# Substitutions in a helical minibinder against an ImmA/IrrE metallo-endopeptidase

The surface this binder covers takes in the target's N-terminal helix, a patch where a tryptophan lies among basic side chains, and a C-terminal stretch rich in leucine and proline. It belongs to a bacterial ImmA/IrrE family metallo-endopeptidase, and our 83-residue minibinder meets it with two helices.

Target sequence: MDELTAAIKARELVQRVDVNSIPVRVEPLLAALGCELKVDNDMDPHEAGYCLSKNGAHVIVVNGKDSPERQRFTTFHEMGHIDLKLPSEHAGSPSWSYNKRSANEICCDTYAAEILLPHRFFKPLVDSADIGMAALDNLSEKFEASVTATGSRFASTTNVPCAFVVSENGTVRYTVMSKALREARAWITRGIAVPSGSSTALIRNGQSVKGPQEIAADVWFNDWRRGGVLLEETRYLRNYDQTLTLLWFEDEEVPHESGSDNDEVDDEMGLKELDGILPWPGKRRRR

Starting binder: MDEERDLIRKLEQSLEELELIDEYFDELIYRFREEVYQNGPLNPEDIKEFLKEWKNLLEYYDESLEKFEELKKEFERERRRRR

This is the structural model for those sequences.
Amino acid sequence: MDELTAAIKARELVQRVDVNSIPVRVEPLLAALGCELKVDNDMDPHEAGYCLSKNGAHVIVVNGKDSPERQRFTTFHEMGHIDLKLPSEHAGSPSWSYNKRSANEICCDTYAAEILLPHRFFKPLVDSADIGMAALDNLSEKFEASVTATGSRFASTTNVPCAFVVSENGTVRYTVMSKALREARAWITRGIAVPSGSSTALIRNGQSVKGPQEIAADVWFNDWRRGGVLLEETRYLRNYDQTLTLLWFEDEEVPHESGSDNDEVDDEMGLKELDGILPWPGKRRRR
Amino acid sequence: MDEERDLIRKLEQSLEELELIDEYFDELIYRFREEVYQNGPLNPEDIKEFLKEWKNLLEYYDESLEKFEELKKEFERERRRRR
Repeated sequence: MDELTAAIKARELVQRVDVNSIPVRVEPLLAALGCELKVDNDMDPHEAGYCLSKNGAHVIVVNGKDSPERQRFTTFHEMGHIDLKLPSEHAGSPSWSYNKRSANEICCDTYAAEILLPHRFFKPLVDSADIGMAALDNLSEKFEASVTATGSRFASTTNVPCAFVVSENGTVRYTVMSKALREARAWITRGIAVPSGSSTALIRNGQSVKGPQEIAADVWFNDWRRGGVLLEETRYLRNYDQTLTLLWFEDEEVPHESGSDNDEVDDEMGLKELDGILPWPGKRRRR
Repeated sequence: MDEERDLIRKLEQSLEELELIDEYFDELIYRFREEVYQNGPLNPEDIKEFLKEWKNLLEYYDESLEKFEELKKEFERERRRRR
């Protein structure tokens, strides 16, 4: 199971239920999947929830001590286990093995995000928003989703060249690039330290920085030669030593290099060689 | 009419899905480029997984296109009945 398949299945459920308002109501989705939801106030604080299935009947149990927002996410995540037919990785870690989230858990997170932030309702609001942390807060409130989930989906949804960066303990954990940045081949290497010249680094070190700050794009983007100035806005979650960084170009367009398309041609030739191997419907996406 | 309005809504949703599949192709290509850029040539198992994802996406595209065409035929039939 891959994340794309998980997203598609979630979108199919949203369409089948004919979701017509935000925040998305849990009850119609539970009914469509034949699921009962229970809240357990005596659950281990380290557990978010789980699902049980027998004879085609499904019960989702969520931790009643979690915030309502977190209980909503957990409910949709467990719906992912049911709809995608993925085994639940219930709490109770093996004594010898711990670590990374499995591919199944990542798929269920993707499934939940697609339901929480449905494209039909989310994209028009993204397109009309002034990019920034205030927009993420407003959308987070409207959809009753976390700022982290909202920021990730904002970046993947916007037509503006925009990136959302999640860092933990001063290290970049993952990034989400908008279509415009992906087409421009902007890269942020996972696992790097937050750049020392960034306002993200300054805020983490205790400096008070208000609103978006200008930064040269090559501070964040690896091997970036197009120049240009990004706006950087950061939210520091001190309790978790986590920074949420939103990056976008001030002009809302990727800078062009003067007088040359050679970099695009070289990359396109590489992809054309791959196309000779891949079964594709014959239309090639171009910049 | 409720029937025509419902069909128009379904057509719009189906068209939106086709447009998003193009985005999924772009994202998959980007992930492939990023992996090669960061870690060098892919081993055979990585290539196999990428080709599997690509094939799954093609199948989804074909299914979505077929759904759109069937909805279009239904809409055209409904329009003819309203004369």

Every structure and outcome here reflects a computed picture of the interface, with nothing measured at the bench. Each step makes substitutions in the binder and is compared with the current lead, the best design so far.

## E34W

Does E34W help or harm binding? It harms it, by prediction, and is dropped. Glu34, on the binder's first helix, rests against target Trp187. Pairing two tryptophans sounds attractive, but the variant has no reliable placement, perhaps because the large ring lacks room.

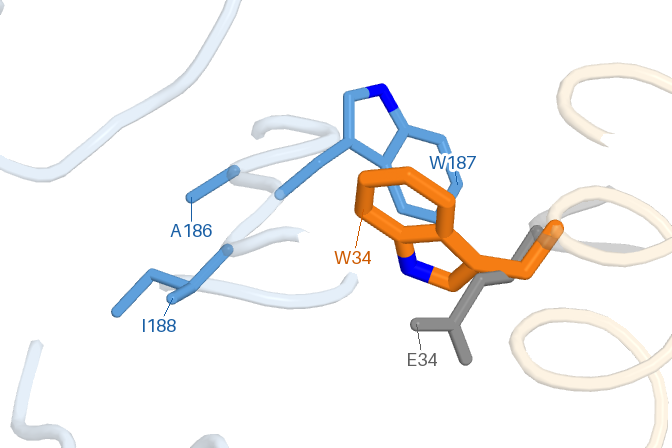
E34W overlaid on the earlier pose near target Ala186, Trp187 and Ile188, with the old side chain gray, the new one orange and target residues blue. Dashes in these pictures mark polar contacts in a single prediction; some don't hold up in repeat predictions, and the text doesn't count them.

## L20K

Would the binder bind better or worse after L20K? Far worse, the prediction says, so leucine stays. Binder Leu20, in the first helix, lies against target Arg11 and His119. With lysine the pose becomes uncertain, plausibly because a positive charge replaces a greasy contact beside an arginine.

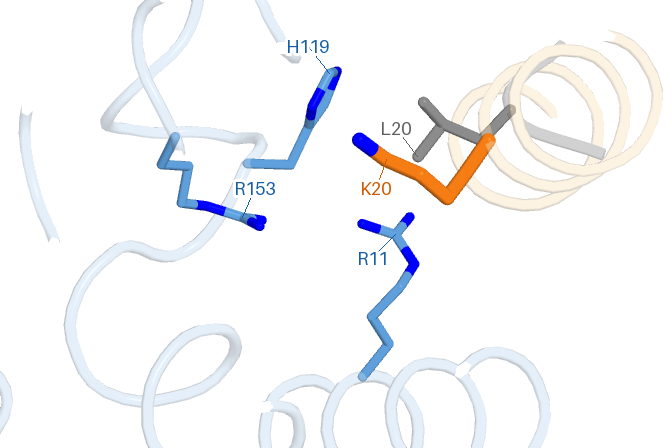
L20K on the earlier pose, with target Arg11, His119 and Arg153.

## K67P

Should K67P go into affinity maturation? No; it is predicted to undermine binding. Binder Lys67 only grazes target Gln15, yet the variant cannot be placed with confidence. The likely trouble is the backbone, since proline lacks the amide hydrogen that the second helix needs.

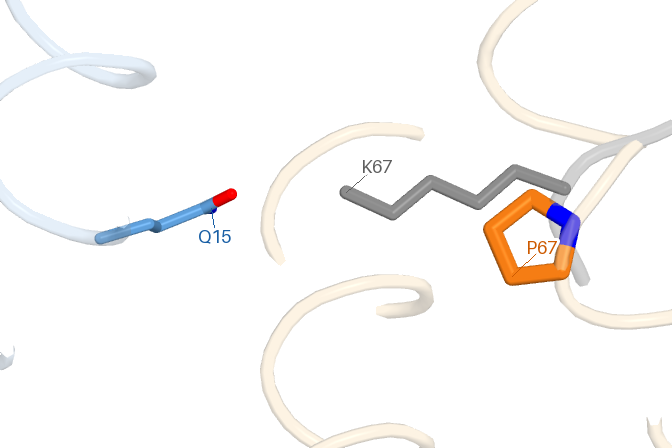
K67P on the earlier pose, beside target Gln15.

## L20Y and L58S

Do L20Y and L58S make a better binder, a worse one or an equivalent? A worse one, as modelled, and neither is kept. Binder Leu20 contacts target Arg11 and His119, while Leu58, on the binder's second helix, meets target Pro279 and Pro281. No dependable pose emerges. Tyrosine may crowd its site, or serine may leave the prolines uncovered.

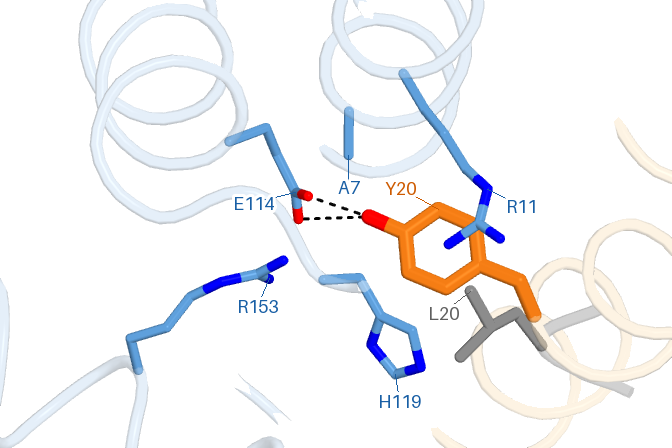
L20Y among target Ala7, Arg11, Glu114, His119 and Arg153.

## R9V and Y30R

Do R9V and Y30R help or harm? They harm predicted binding greatly, and the current lead stands. In the binder's first helix, Arg9 forms a salt bridge with target Asp18. Binder Tyr30 nestles against target Met177, Arg182 and Trp187 and hydrogen-bonds to the Ala186 backbone. The variant finds no settled position; the lost bridge, the lost ring or a new charge among basic residues could be responsible.

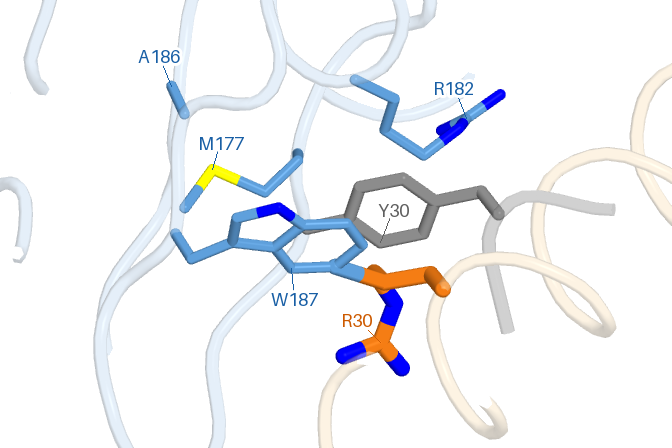
Y30R with target Met177, Arg182, Ala186 and Trp187.

## E34F and Y61H

Is binding better or worse after E34F and Y61H? Worse, by prediction, so both are left behind. Binder Glu34 leans on target Trp187, and binder Tyr61, in the second helix, on target Pro281. The new pose is unreliable. An aromatic at position 34 again accompanies a loss, but the smaller, more polar histidine may also cover the proline poorly.

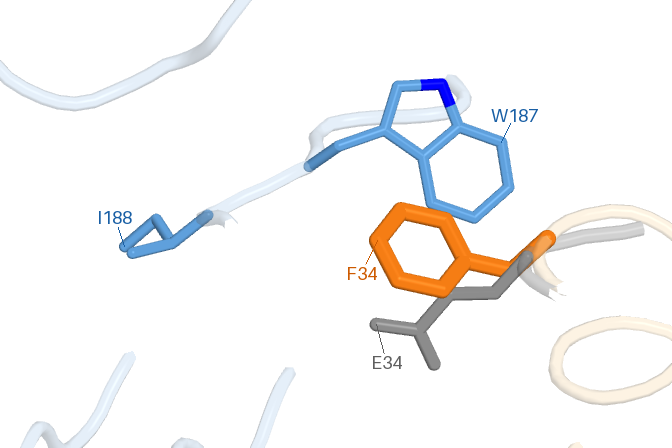
E34F on the earlier pose, near target Trp187 and Ile188.

## E53S and Y60W

Should E53S and Y60W be carried forward? No; computed binding suffers badly. On the binder's second helix, Glu53 hardly reaches target Asp2, while Tyr60 sits against target Ile8. Tryptophan may fit awkwardly, and serine favors a helix less than glutamate does, but without a trustworthy pose these remain guesses.

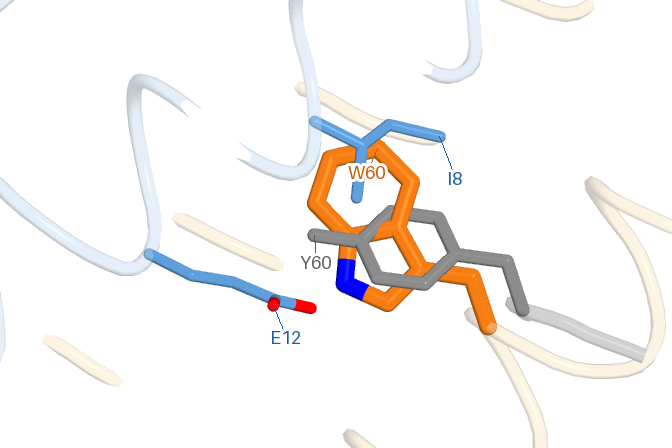
Y60W beside target Ile8 and Glu12.

## N56Y

How does N56Y rate: better, worse or equivalent? Equivalent in predicted binding, so the current lead stays. Asn56, in the binder's second helix, just brushes target Asp2. Tyrosine reaches target Leu4 and Ile8 as the pose shifts. A ring suits those hydrophobic neighbors, and the contacts do not explain why no gain follows.

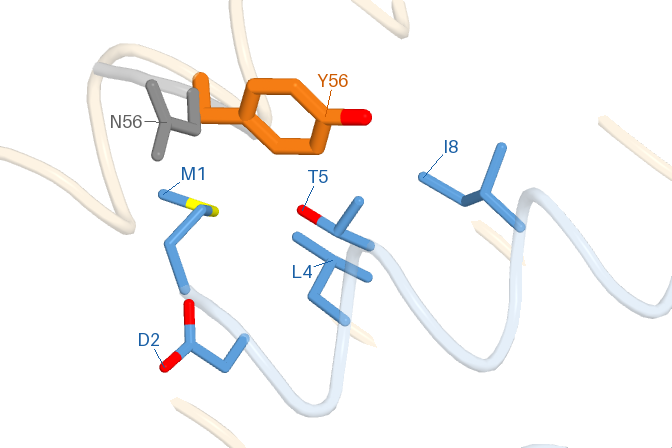
N56Y with target Met1, Asp2, Leu4, Thr5 and Ile8.

## Y37L

Does Y37L help or harm? Neither, really, in the prediction, and it is not adopted. Binder Tyr37, late in the first helix, touches target Trp187 and hydrogen-bonds to target Asn222 and Asp223. Leucine holds no consistent contact, and binder Asp6 comes near the like-charged target Asp18. The tyrosine's interactions thus appear dispensable.

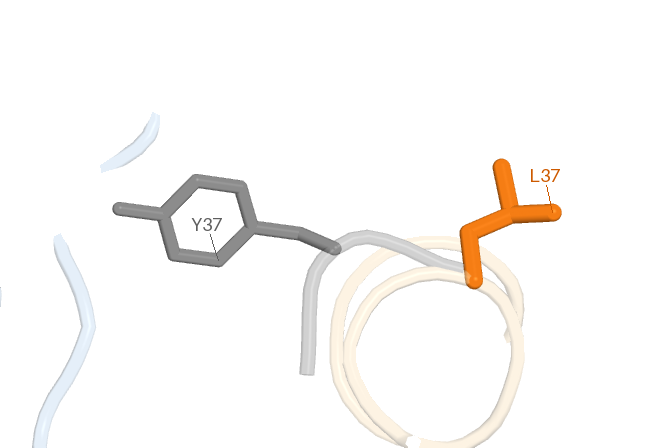
Y37L, with the old binder laid onto the new pose and no target residue near enough to draw.

## Y24N and F50L

Would Y24N and F50L leave binding better or worse? Neither; it is expected to be similar, and the current lead remains. In the binder's first helix, Asn24 keeps tyrosine's contact with target Leu4. In its second, Phe50 rests on target Leu278, whereas leucine merely skims target Leu274.

The binder also moves: its Glu16 loses a hydrogen bond to target His119, its Leu20 leaves that histidine, and its Glu17 trades a salt bridge with target Arg11 for packing on target Ile8. Binder Gln13 now touches and hydrogen-bonds to target Gln15. Gains and losses may cancel.

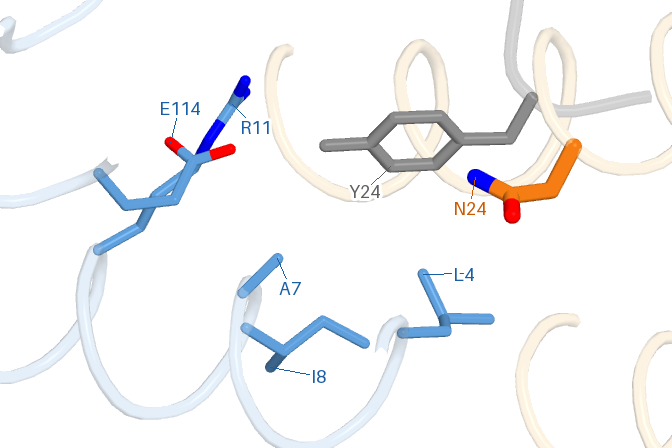
Y24N among target Leu4, Ala7, Ile8, Arg11 and Glu114.

## E16R and E17A

Do E16R and E17A belong in affinity maturation? No; they weaken modelled binding. These first-helix glutamates engage target His119 and Arg11 respectively, and the variant's placement is doubtful. Removing two acids and adding a base probably suits this basic patch poorly.

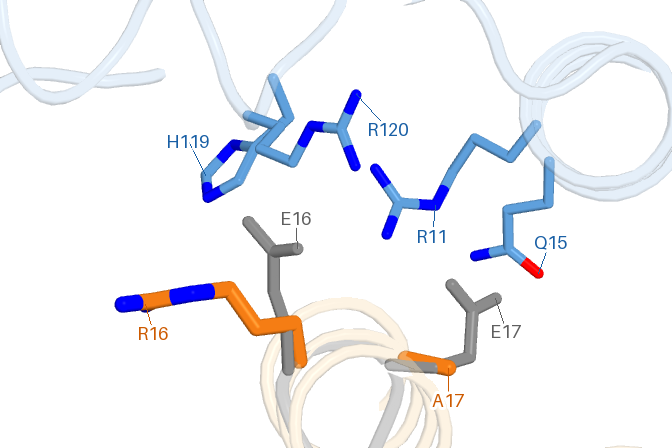
E16R and E17A on the earlier pose, with target Arg11, Gln15, His119 and Arg120.

## I29Y and Y30R

Is a binder with I29Y and Y30R better, worse or equivalent? Equivalent, as computed, and the pair is set aside. Binder Ile29 scarcely meets target Leu271 and Trp280, but tyrosine lies against target Asp275, Leu278 and Trp280. Binder Arg30 retains only target Arg182 of its predecessor's partners.

The pose shifts, bringing binder Leu20 and Ile21 onto target Leu4 and binder Gln13 onto target Gln15, while the bonds to target His119 and Arg11 break. Y30R is tolerable in this company, so either Tyr29 compensates or R9V did much of the earlier damage.

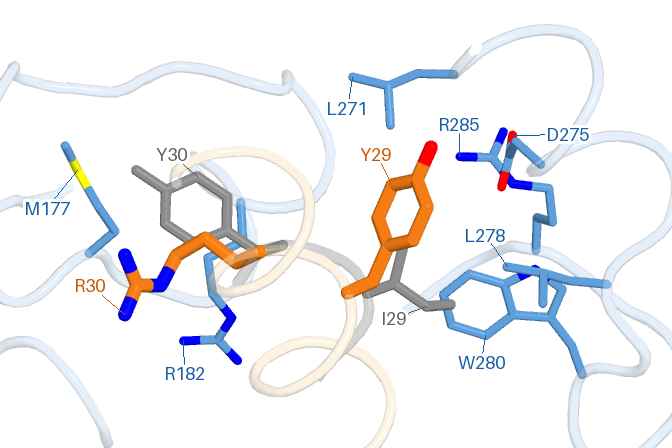
I29Y and Y30R with target Met177, Arg182, Leu271, Asp275, Leu278 and Trp280.

## Y60W

Does Y60W alone help or harm? It harms predicted binding, so tyrosine stays. Binder Tyr60's contact with target Ile8 gives way to an uncertain pose, perhaps through added bulk or the missing hydroxyl. The loss is smaller than with E53S alongside, suggesting that serine carries a cost in that pair.

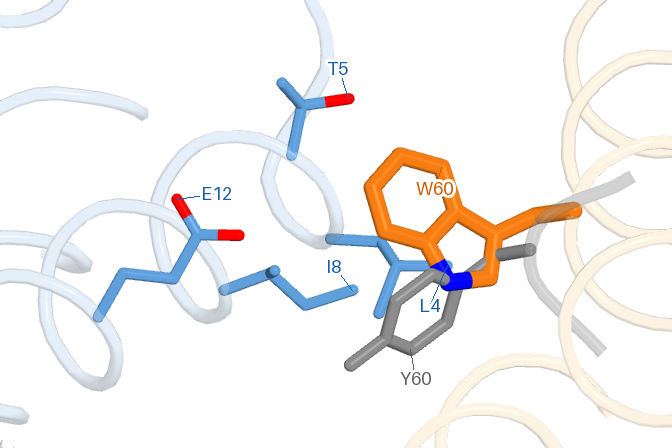
Y60W near target Leu4, Thr5, Ile8 and Glu12.

## L20Y

Would the binder do better or worse with L20Y alone? Worse, according to the prediction, and leucine is retained. No convincing pose replaces the packing against target Arg11 and His119, even with binder Leu58 intact. Since lysine also fares badly, position 20 seems to prefer a moderate, nonpolar side chain.

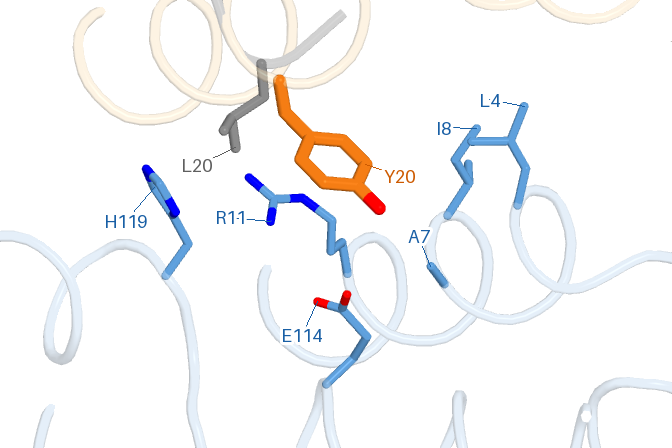
L20Y among target Leu4, Ala7, Ile8, Arg11, Glu114 and His119.

## E16K

Should E16K go forward? No; it is expected to undermine binding severely. Binder Glu16 touches and hydrogen-bonds to target His119, and with lysine the binder has no clear seat. Other variants lose that bond without penalty, so repulsion from target Arg11 and Arg120 is the likelier cause.

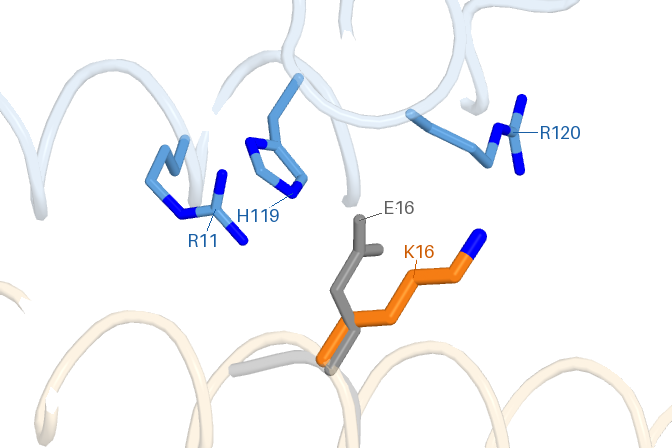
E16K on the earlier pose, with target Arg11, His119 and Arg120.

## L57Y

What does L57Y give: a better binder, a worse one or an equivalent? A far better one, by prediction, and it becomes the current lead. Leu57, on the binder's second helix, contacts target Leu4; tyrosine keeps that contact and extends to target Asp2. A ring with a polar tip plausibly suits a hydrophobic spot with an acidic edge.

The binder resettles, with its Leu20 on target Leu4 and Ala7 and its Ile21 on target Leu4. Binder Glu16 leaves target His119, and binder Glu17 loses its bridge to target Arg11. Broader nonpolar packing seems to outweigh those losses, though similar contacts with target Leu4 bring no net gain in the I29Y and Y30R step.

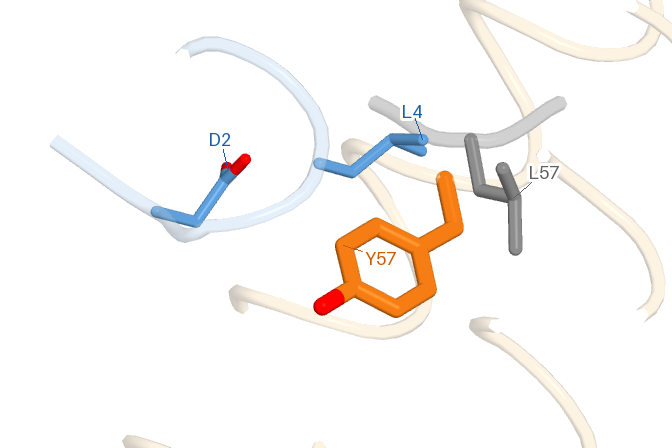
L57Y beside target Asp2 and Leu4.

## E27R and Y37R

Do E27R and Y37R help or harm? They help, as modelled, and join L57Y in the current lead. Binder Arg37 keeps tyrosine's contact with target Trp187 but exchanges target Asn222 and Asp223 for a salt bridge to target Asp266. Arginine can lie along a ring while its tip reaches an acid.

Binder Glu27, also in the first helix, only grazes target Arg182, and Arg27 puts a like charge near it. As the pose adjusts, binder Arg31 bridges to target Glu3, binder Leu20 and Ile29 gain target Ile8 and Leu274 respectively, and binder Tyr30 leaves target Trp187. Arg37 looks the more favorable, but neither substitution is tested alone, so the credit goes to the pair.

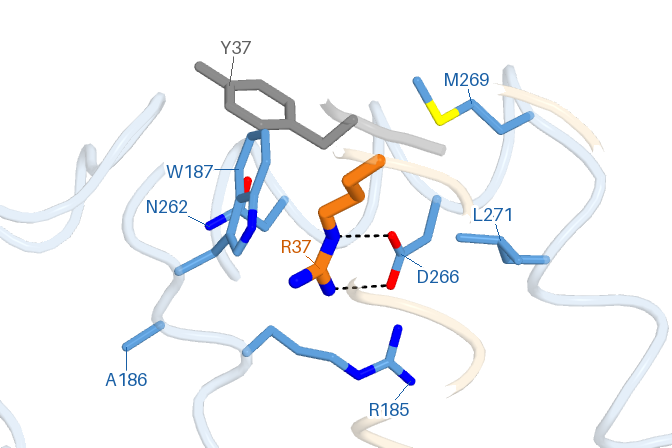
Y37R with target Arg185, Trp187, Asn262, Asp266, Met269 and Leu271.

## The design with E27R, Y37R and L57Y

The best design overall carries these three substitutions. Its interface is modelled with confidence, and its predicted binding is far better than at the start.

Final binder: MDEERDLIRKLEQSLEELELIDEYFDRLIYRFREEVRQNGPLNPEDIKEFLKEWKNYLEYYDESLEKFEELKKEFERERRRRR

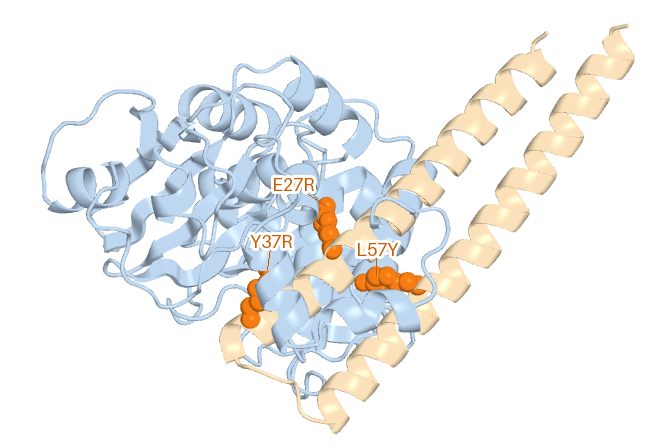
The final complex, with the target pale blue, the binder pale orange and the substituted side chains as orange spheres.

## What does this target want from a binder?

The predictions favor hydrophobic cover for target Leu4, Ala7 and Ile8, supplied by binder Leu20, Ile21, Tyr24, Tyr57 and Tyr60. Tyrosine at 57 is the clearest single gain. Binder Trp54, Leu58 and Tyr61 offer rings and nonpolar surface to the target's stretch from Leu278 to Pro281, although none is tested in isolation.

Around target Trp187, the favored binder keeps Glu34, with Tyr30 nearby on target Met177 and Arg182. Its Arg37, introduced together with Arg27, reaches target Asp266.

In the binder, the predictions argue against positive charge at 16 or 20, tyrosine at 20, tryptophan at 34 or 60, and proline at 67, all judged against the starting design. They favor side chains matched to the local size and charge, since added contacts alone do not always improve a design.